Client: The site I want to bind on this MoaD/ThiS family protein from Bryobacterales poses a mixed problem. Acidic side chains sit close to a greasy loop, and two arginines lie further along. A binder has to answer both charges and still bury apolar surface. Here are the sequences.
Target: MAVVYIPALLRPIVGREQVEVEAGSVRQIIDRLEELYPGVRERLVDGARLRSGVSVAIDGEVETLGILASVPPSSEVHFVLALSGG
Starting binder, 94 residues: SARLKRKIRNMLKIIADDAGKVKDEEARREAFKEDIVAGMEALAEKYPSKKEAFDNFKNAMVALADDEDVPFTSDVIRSFLKEQKDILFARLDQ

In silico complex, binder last:
Amino acid sequence: MAVVYIPALLRPIVGREQVEVEAGSVRQIIDRLEELYPGVRERLVDGARLRSGVSVAIDGEVETLGILASVPPSSEVHFVLALSGG
Amino acid sequence: SARLKRKIRNMLKIIADDAGKVKDEEARREAFKEDIVAGMEALAEKYPSKKEAFDNFKNAMVALADDEDVPFTSDVIRSFLKEQKDILFARLDQ
Repeated sequence: MAVVYIPALLRPIVGREQVEVEAGSVRQIIDRLEELYPGVRERLVDGARLRSGVSVAIDGEVETLGILASVPPSSEVHFVLALSGG
Repeated sequence: SARLKRKIRNMLKIIADDAGKVKDEEARREAFKEDIVAGMEALAEKYPSKKEAFDNFKNAMVALADDEDVPFTSDVIRSFLKEQKDILFARLDQ
């Protein structure tokens, strides 16, 4: 299991500060979040990449590989979303 | 370094596993290409001194995915990935 910390911009969709999901790739974690909370994927992903202004950190390290990064069991995952100017 | 190689191995396994979930062969080729390009371009950007090695890997895998004469099965994908990964890792050690 991995612990996903939910950023404030996603809190209206998720309604929780953190969610436990099965560990795997970041893509799989996003898919599992989407199953639980429809609308999450749209805010995080554009095709095979994280959306512009979105980054993912695994155990405190920002991952260059984005959705293709592996999340070990018991890891902490943070999505960081930048506010768009508008 | 050993840490970079481990991240690349893990990414390639993810790409192969995710392609294997796509039942339509043409869609599988496209999903695979998107992931390979995204991963290798990210690596080339972070490690510009190794850009040629990442680009060579990318081009080889895209060429395989575009070869309609080669069945794009899970076994073919994994076999060619392993071969090209070994070439890439040898280049990274230089």

Consultant: One caution covers everything that follows: the structures and the binding effects are computed, plausible perhaps, but not measured. In the starting model, two binder helices do the work. On helix 1, R3 and K7 form salt bridges with target E61, and K7 also reaches target E63. M11, I14 and I15 cover target L65 and L68, and D18 pairs with target R27. On helix 2, D35 also pairs with target R27, E41 pairs with target R49, and A38, L43 and K46 pack nearby.

Client: Take that as the template. What does the K7A/E41D mutant do?

Consultant: K7 holds target E61 and E63, while E41 holds target R49. The double change is expected to hurt badly, so the template stays. The model no longer places either residue with confidence. Alanine has no charge to offer the two glutamates, which probably matters, though the shorter acid at 41 may share the blame.

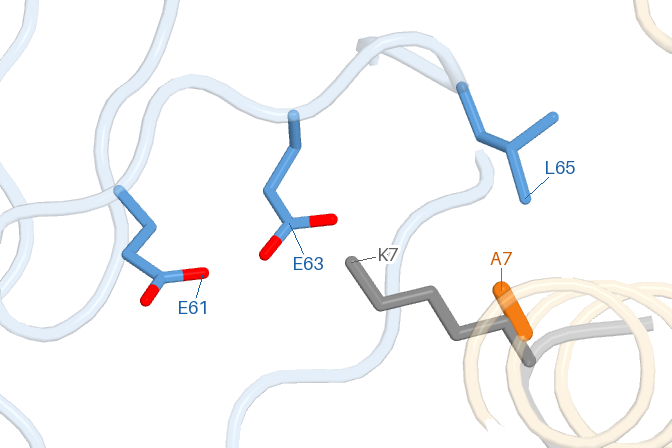
K7A on the binder, with the old side chain in gray, the new one in orange and target E61, E63 and L65 in blue. Throughout, dashed lines are the polar contacts of just the one model drawn; a bond that most other predictions lack is treated as absent in the text.

Client: And D18N/E41D, where D18 pairs with target R27 and E41 with target R49?

Consultant: Binding is again expected to suffer badly, and the template is unchanged. Neither new side chain settles into a trustworthy position. Asparagine is close to aspartate in size but carries no charge, so a weaker hold on the arginine is a fair inference. E41D is present here too, so the two effects can't be separated.

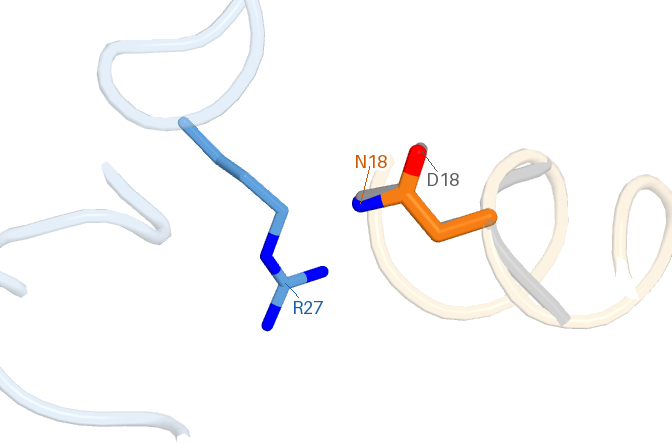
D18N laid onto the earlier design's pose, beside target R27.

Client: Next is D35W/L43R. D35 pairs with target R27 and touches L68, and L43 packs on target L65.

Consultant: That mutant is expected to hurt, and by a large margin; we keep the template. The contacts of both residues become uncertain. One change removes a negative charge facing an arginine, and the other puts a positive charge where an apolar side chain met a leucine. Either could plausibly do harm.

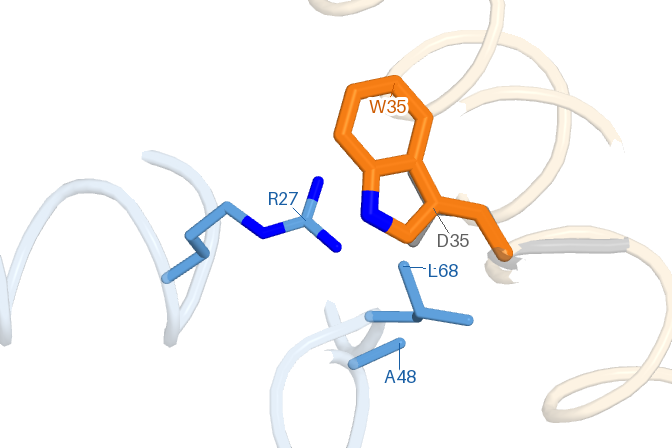
D35W laid onto the earlier design's pose, with target R27, A48 and L68.

Client: What about the edge of the interface, with N10R/E34W? N10 only grazes target S70, and E34 only grazes target A48.

Consultant: Even there, the pair is expected to hurt badly, and the template holds. No reliable placement emerges for R10 or W34. Both new side chains are much larger than the old ones, so crowding is a possible cause, but the contacts don't prove it.

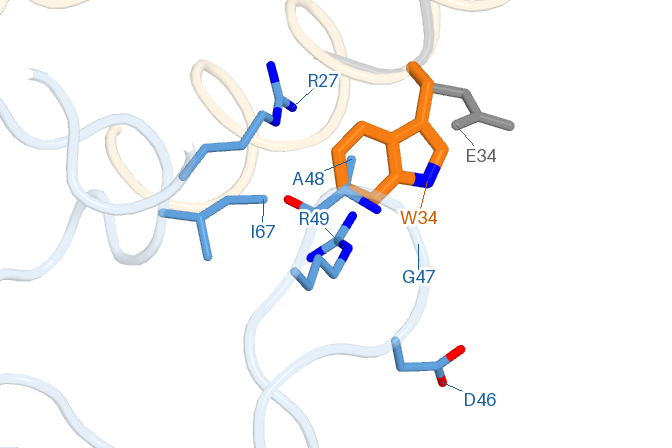
E34W laid onto the earlier design's pose, near target R27, A48, R49 and I67.

Client: Now the greasy stretch of helix 1: M11Q/I15V.

Consultant: M11 packs on target L65 and L68, and I15 on L68. Altering both is expected to be strongly harmful, so neither change is kept. The model loses confidence in this whole contact. Glutamine is polar where the leucines favor apolar company, and valine is smaller than isoleucine; the likely result is poorer burial.

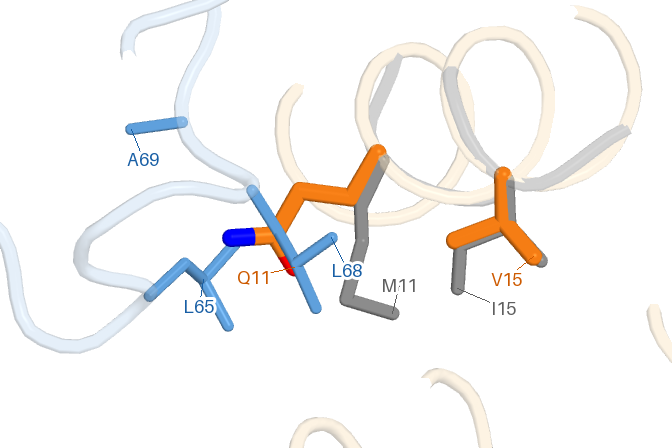
M11Q and I15V laid onto the earlier design's pose, over target L65, L68 and A69.

Client: A31M/M40S swaps two helix 2 residues that have no steady target contact. Does it matter?

Consultant: It is expected to help, so both changes enter the template. M31 now brushes target R27, while S40 still touches nothing on the target. The longer side chain at 31 may add a little surface, but that light touch hardly accounts for the gain, and the two changes were not tested apart.

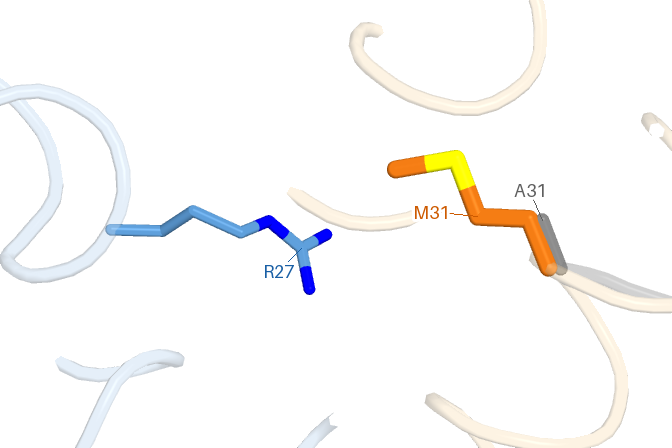
A31M on the binder, near target R27.

Client: On that updated template, consider K21R/D35E. Both keep their charge. K21 lightly touches target Q28, and D35 still pairs with R27 and meets L68.

Consultant: Keeping the charge doesn't rescue it: the mutant is expected to hurt badly, and the template stands. Neither new residue is confidently placed. Glutamate is longer than aspartate, so position 35 may be sensitive to length as well as charge, with K21R as a possible contributor.

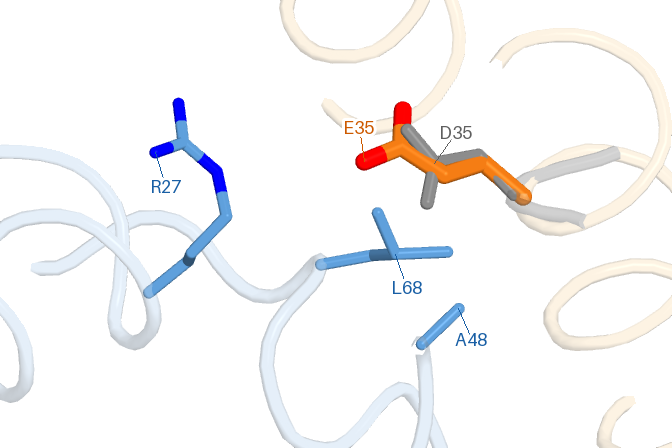
D35E on the binder, with target R27, A48 and L68.

Client: M11I/K46F, then. M11 covers target L65 and L68, and K46 both packs on target T64 and hydrogen-bonds to it.

Consultant: Here too the expected effect is a large loss, and nothing is carried forward. The model can't fix either new side chain at the interface. Phenylalanine can't replace lysine's polar contact with the threonine. Isoleucine remains apolar but has a different shape from methionine, so greasiness alone may not be enough at 11.

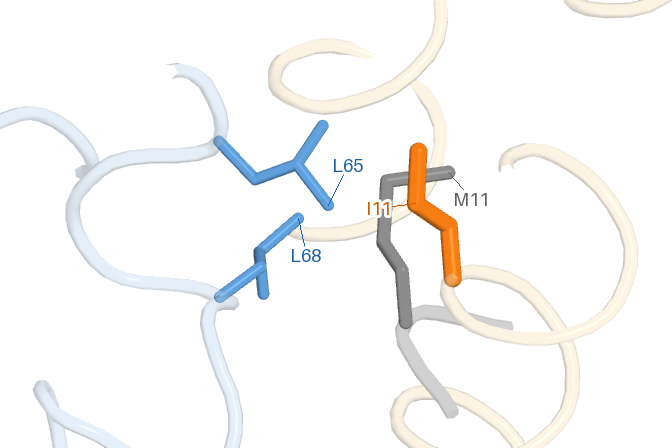
M11I on the binder, above target L65 and L68.

Client: How does V37T/A42K fare? V37 grazes target R49, and A42 packs on target T64.

Consultant: It is expected to hurt badly, so the template remains. This time the contacts can be read. T37 grazes R49 much as valine did, whereas K42 is left with only a slight touch on T64. A long, charged side chain probably fits poorly where a small alanine sat.

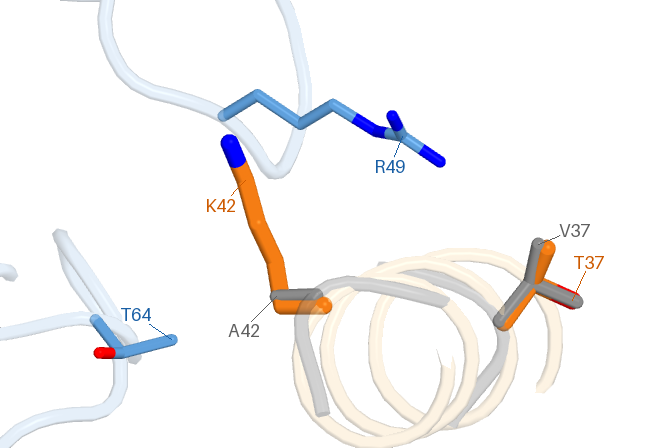
V37T and A42K on the binder, beside target R49 and T64.

Client: And K7F/A42G, which touches the E61/E63 pair and T64 again?

Consultant: K7 bridges both of those target glutamates, and A42 packs on the threonine. Changing them together is expected to be severely damaging; the template is kept. Both contacts drop out of confident view. Phenylalanine is bulky but uncharged, so it can't answer the acids, and glycine gives up alanine's small apolar surface.

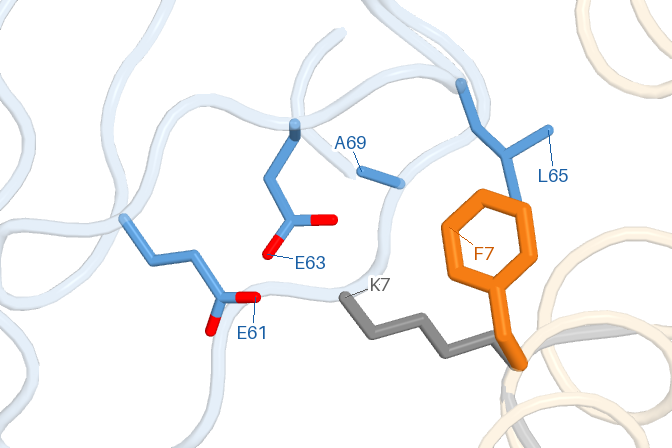
K7F laid onto the earlier design's pose, near target E61, E63, L65 and A69.

Client: I14V/M31A trims one residue and returns the other to its starting identity. I14 packs on target S25, L68 and S70, and M31 brushes R27.

Consultant: This mutant is expected to hurt, though less drastically than most so far, and the template doesn't move. V14 keeps S25 and L68 but loses S70, and A31 loses its touch on R27. Less side chain at both places probably means less contact, with no way to divide the cost.

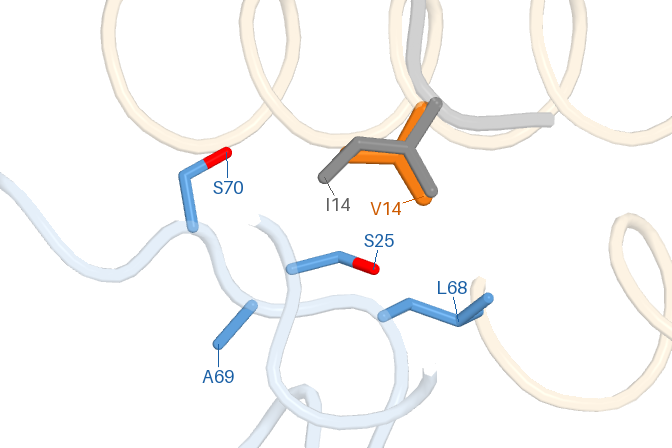
I14V on the binder, with target S25, L68, A69 and S70.

Client: What of A42V/K46G, two neighbors that both meet target T64?

Consultant: A42 packs on that threonine, and K46 packs on it and hydrogen-bonds to it. The double change is expected to hurt badly, leaving the template intact. Neither replacement has a dependable pose. Glycine has no side chain with which to keep K46's contacts, and valine's extra bulk may also be unwelcome.

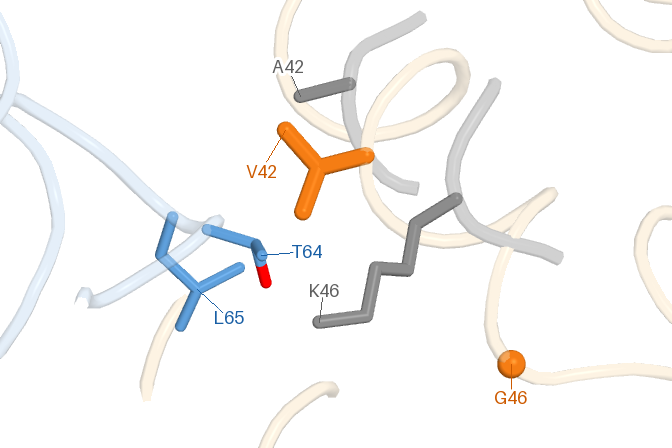
A42V and K46G on the binder, around target T64 and L65.

Client: Then a gentler-looking pair: I15L/A42T. I15 packs on target L68, and A42 on T64.

Consultant: Gentle or not, the mutant is expected to be much worse, and the template carries on. Confidence in both contacts disappears. Leucine has the same size and greasiness as isoleucine but a different shape, so shape may count at 15. Threonine also adds bulk and polarity at 42, so the cause stays open.

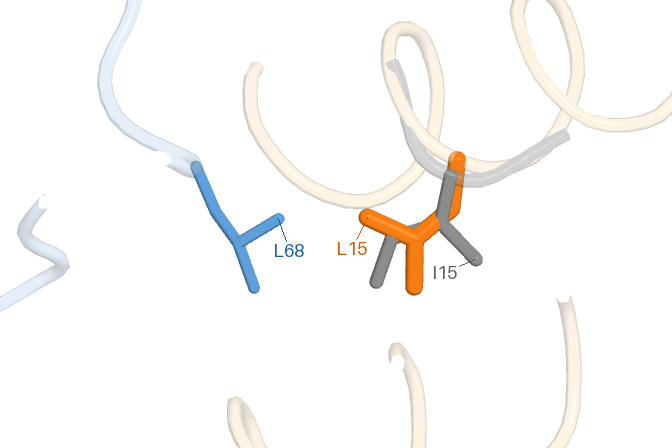
I15L on the binder, against target L68.

Client: K7M/A38P? K7 bridges target E61 and E63, and A38 packs on target A48 and R49.

Consultant: A large loss is expected, and the template is retained. The model finds no firm position for M7 or P38. Methionine keeps much of lysine's length but not its charge, and proline tends to disrupt a helix. Either is reason enough for concern.

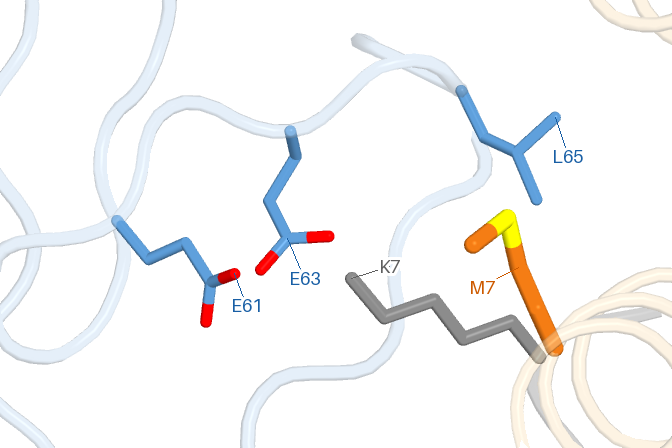
K7M on the binder, facing target E61, E63 and L65.

Client: Next, N10Q/A42Y, where N10 packs on target S70 in the current template and A42 on T64.

Consultant: It is expected to hurt badly, so the template stays put. Both new side chains are left without a clear resting place. Tyrosine is far larger than alanine, and crowding against the threonine loop is the likeliest problem; the slightly longer amide at 10 can't be ruled out.

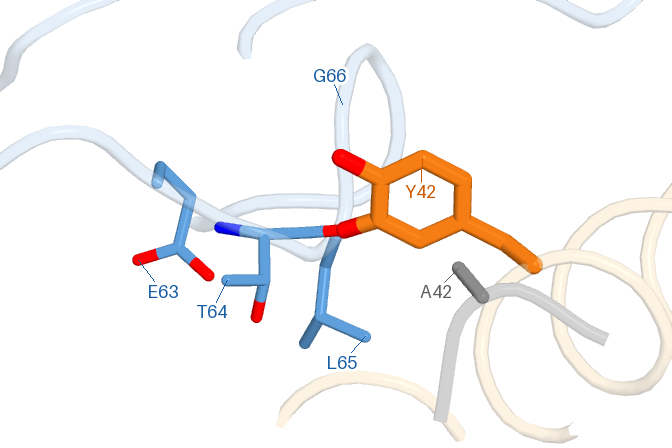
A42Y on the binder, near target E63, T64, L65 and G66.

Client: M61L/Q84E lies on helices 3 and 4, away from the target. Is there any effect?

Consultant: Neither residue has a steady target contact, before or after, yet the mutant is expected to help, and both changes join the template. Elsewhere, K46 even loses its hydrogen bond to target T64. The contacts don't explain the gain; an effect on the binder's own fold is only a possibility.

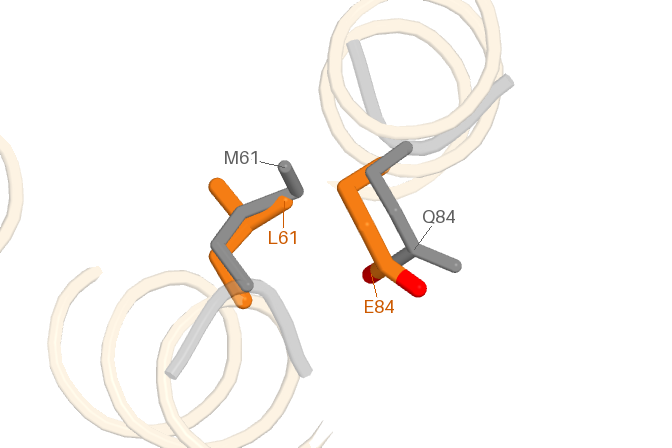
M61L and Q84E on the binder, with no target residue close enough to be drawn.

Client: With those in place, what about K7E/A42M? K7 bridges target E61 and E63, and A42 now just grazes T64.

Consultant: The mutant is expected to hurt, but not as severely as many others, and the template is unchanged. E7 puts a like charge near target E63, a probable penalty. M42 packs on T64 and L65, E45 gains a salt bridge with target R49, and K46 regains its hydrogen bond to T64, while A38 loses R49. The added contacts evidently don't make up the difference.

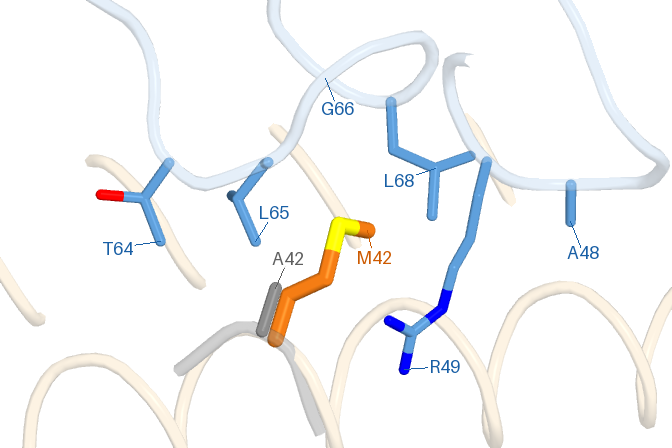
A42M on the binder, among target R49, T64, L65 and L68.

Client: And F54Y/E83K, again on helices 3 and 4 and out of the target's reach?

Consultant: This one is expected to help, and the template takes both changes. Y54 and K83 make no steady target contact, just like the residues they replace. Nothing at the interface accounts for the improvement, and the pair doesn't show which change matters.

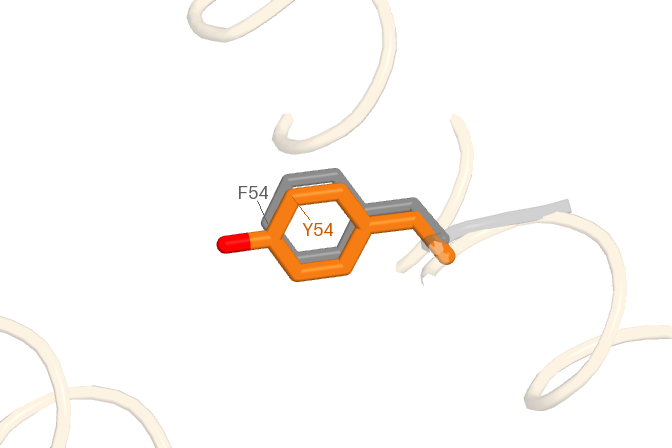
F54Y on the binder, with no target residue close enough to be drawn.

Client: So where does the template end up?

Consultant: The best design overall carries A31M, M40S, F54Y, M61L, E83K and Q84E, and its binding is predicted to be far better than the start's.
Final binder: SARLKRKIRNMLKIIADDAGKVKDEEARREMFKEDIVAGSEALAEKYPSKKEAYDNFKNALVALADDEDVPFTSDVIRSFLKKEKDILFARLDQ

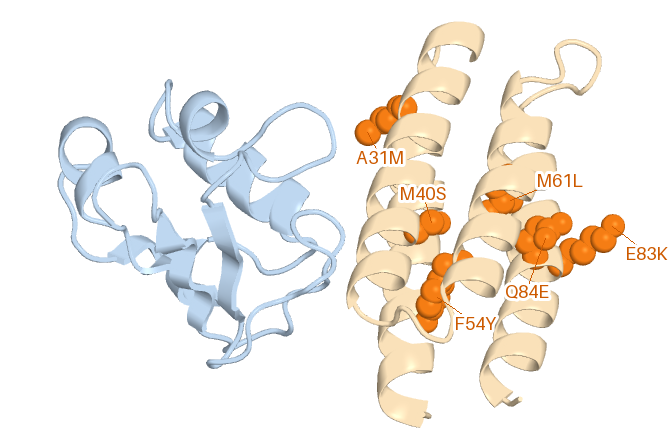
The whole final complex, target in pale blue and binder in pale orange, with side chains that differ from the start as orange spheres.

Client: What does this target want from a binder, then?

Consultant: The predictions favor matching charge first. Near target E61 and E63, keep R3 and a lysine at 7; alanine, phenylalanine, methionine and glutamate there all came in losing pairs. Opposite target R27 and R49, keep the acids D18, D35 and E41, and be wary even of swapping aspartate and glutamate.

Over target L65 and L68, the predictions favor the apolar set M11, I14, I15 and L43. Polar replacements look risky, and so do close apolar relatives. By target T64, keep alanine at 42 and lysine at 46: every replacement tried at 42, small or large, sat in a losing mutant. Avoid proline at 38, and leave N10 alone by S70.

These lessons keep their doubt, because every change was tested in a pair. The predicted gains came from pairs largely or wholly outside the interface, so once the contacts are in place, the rest of the binder is worth exploring.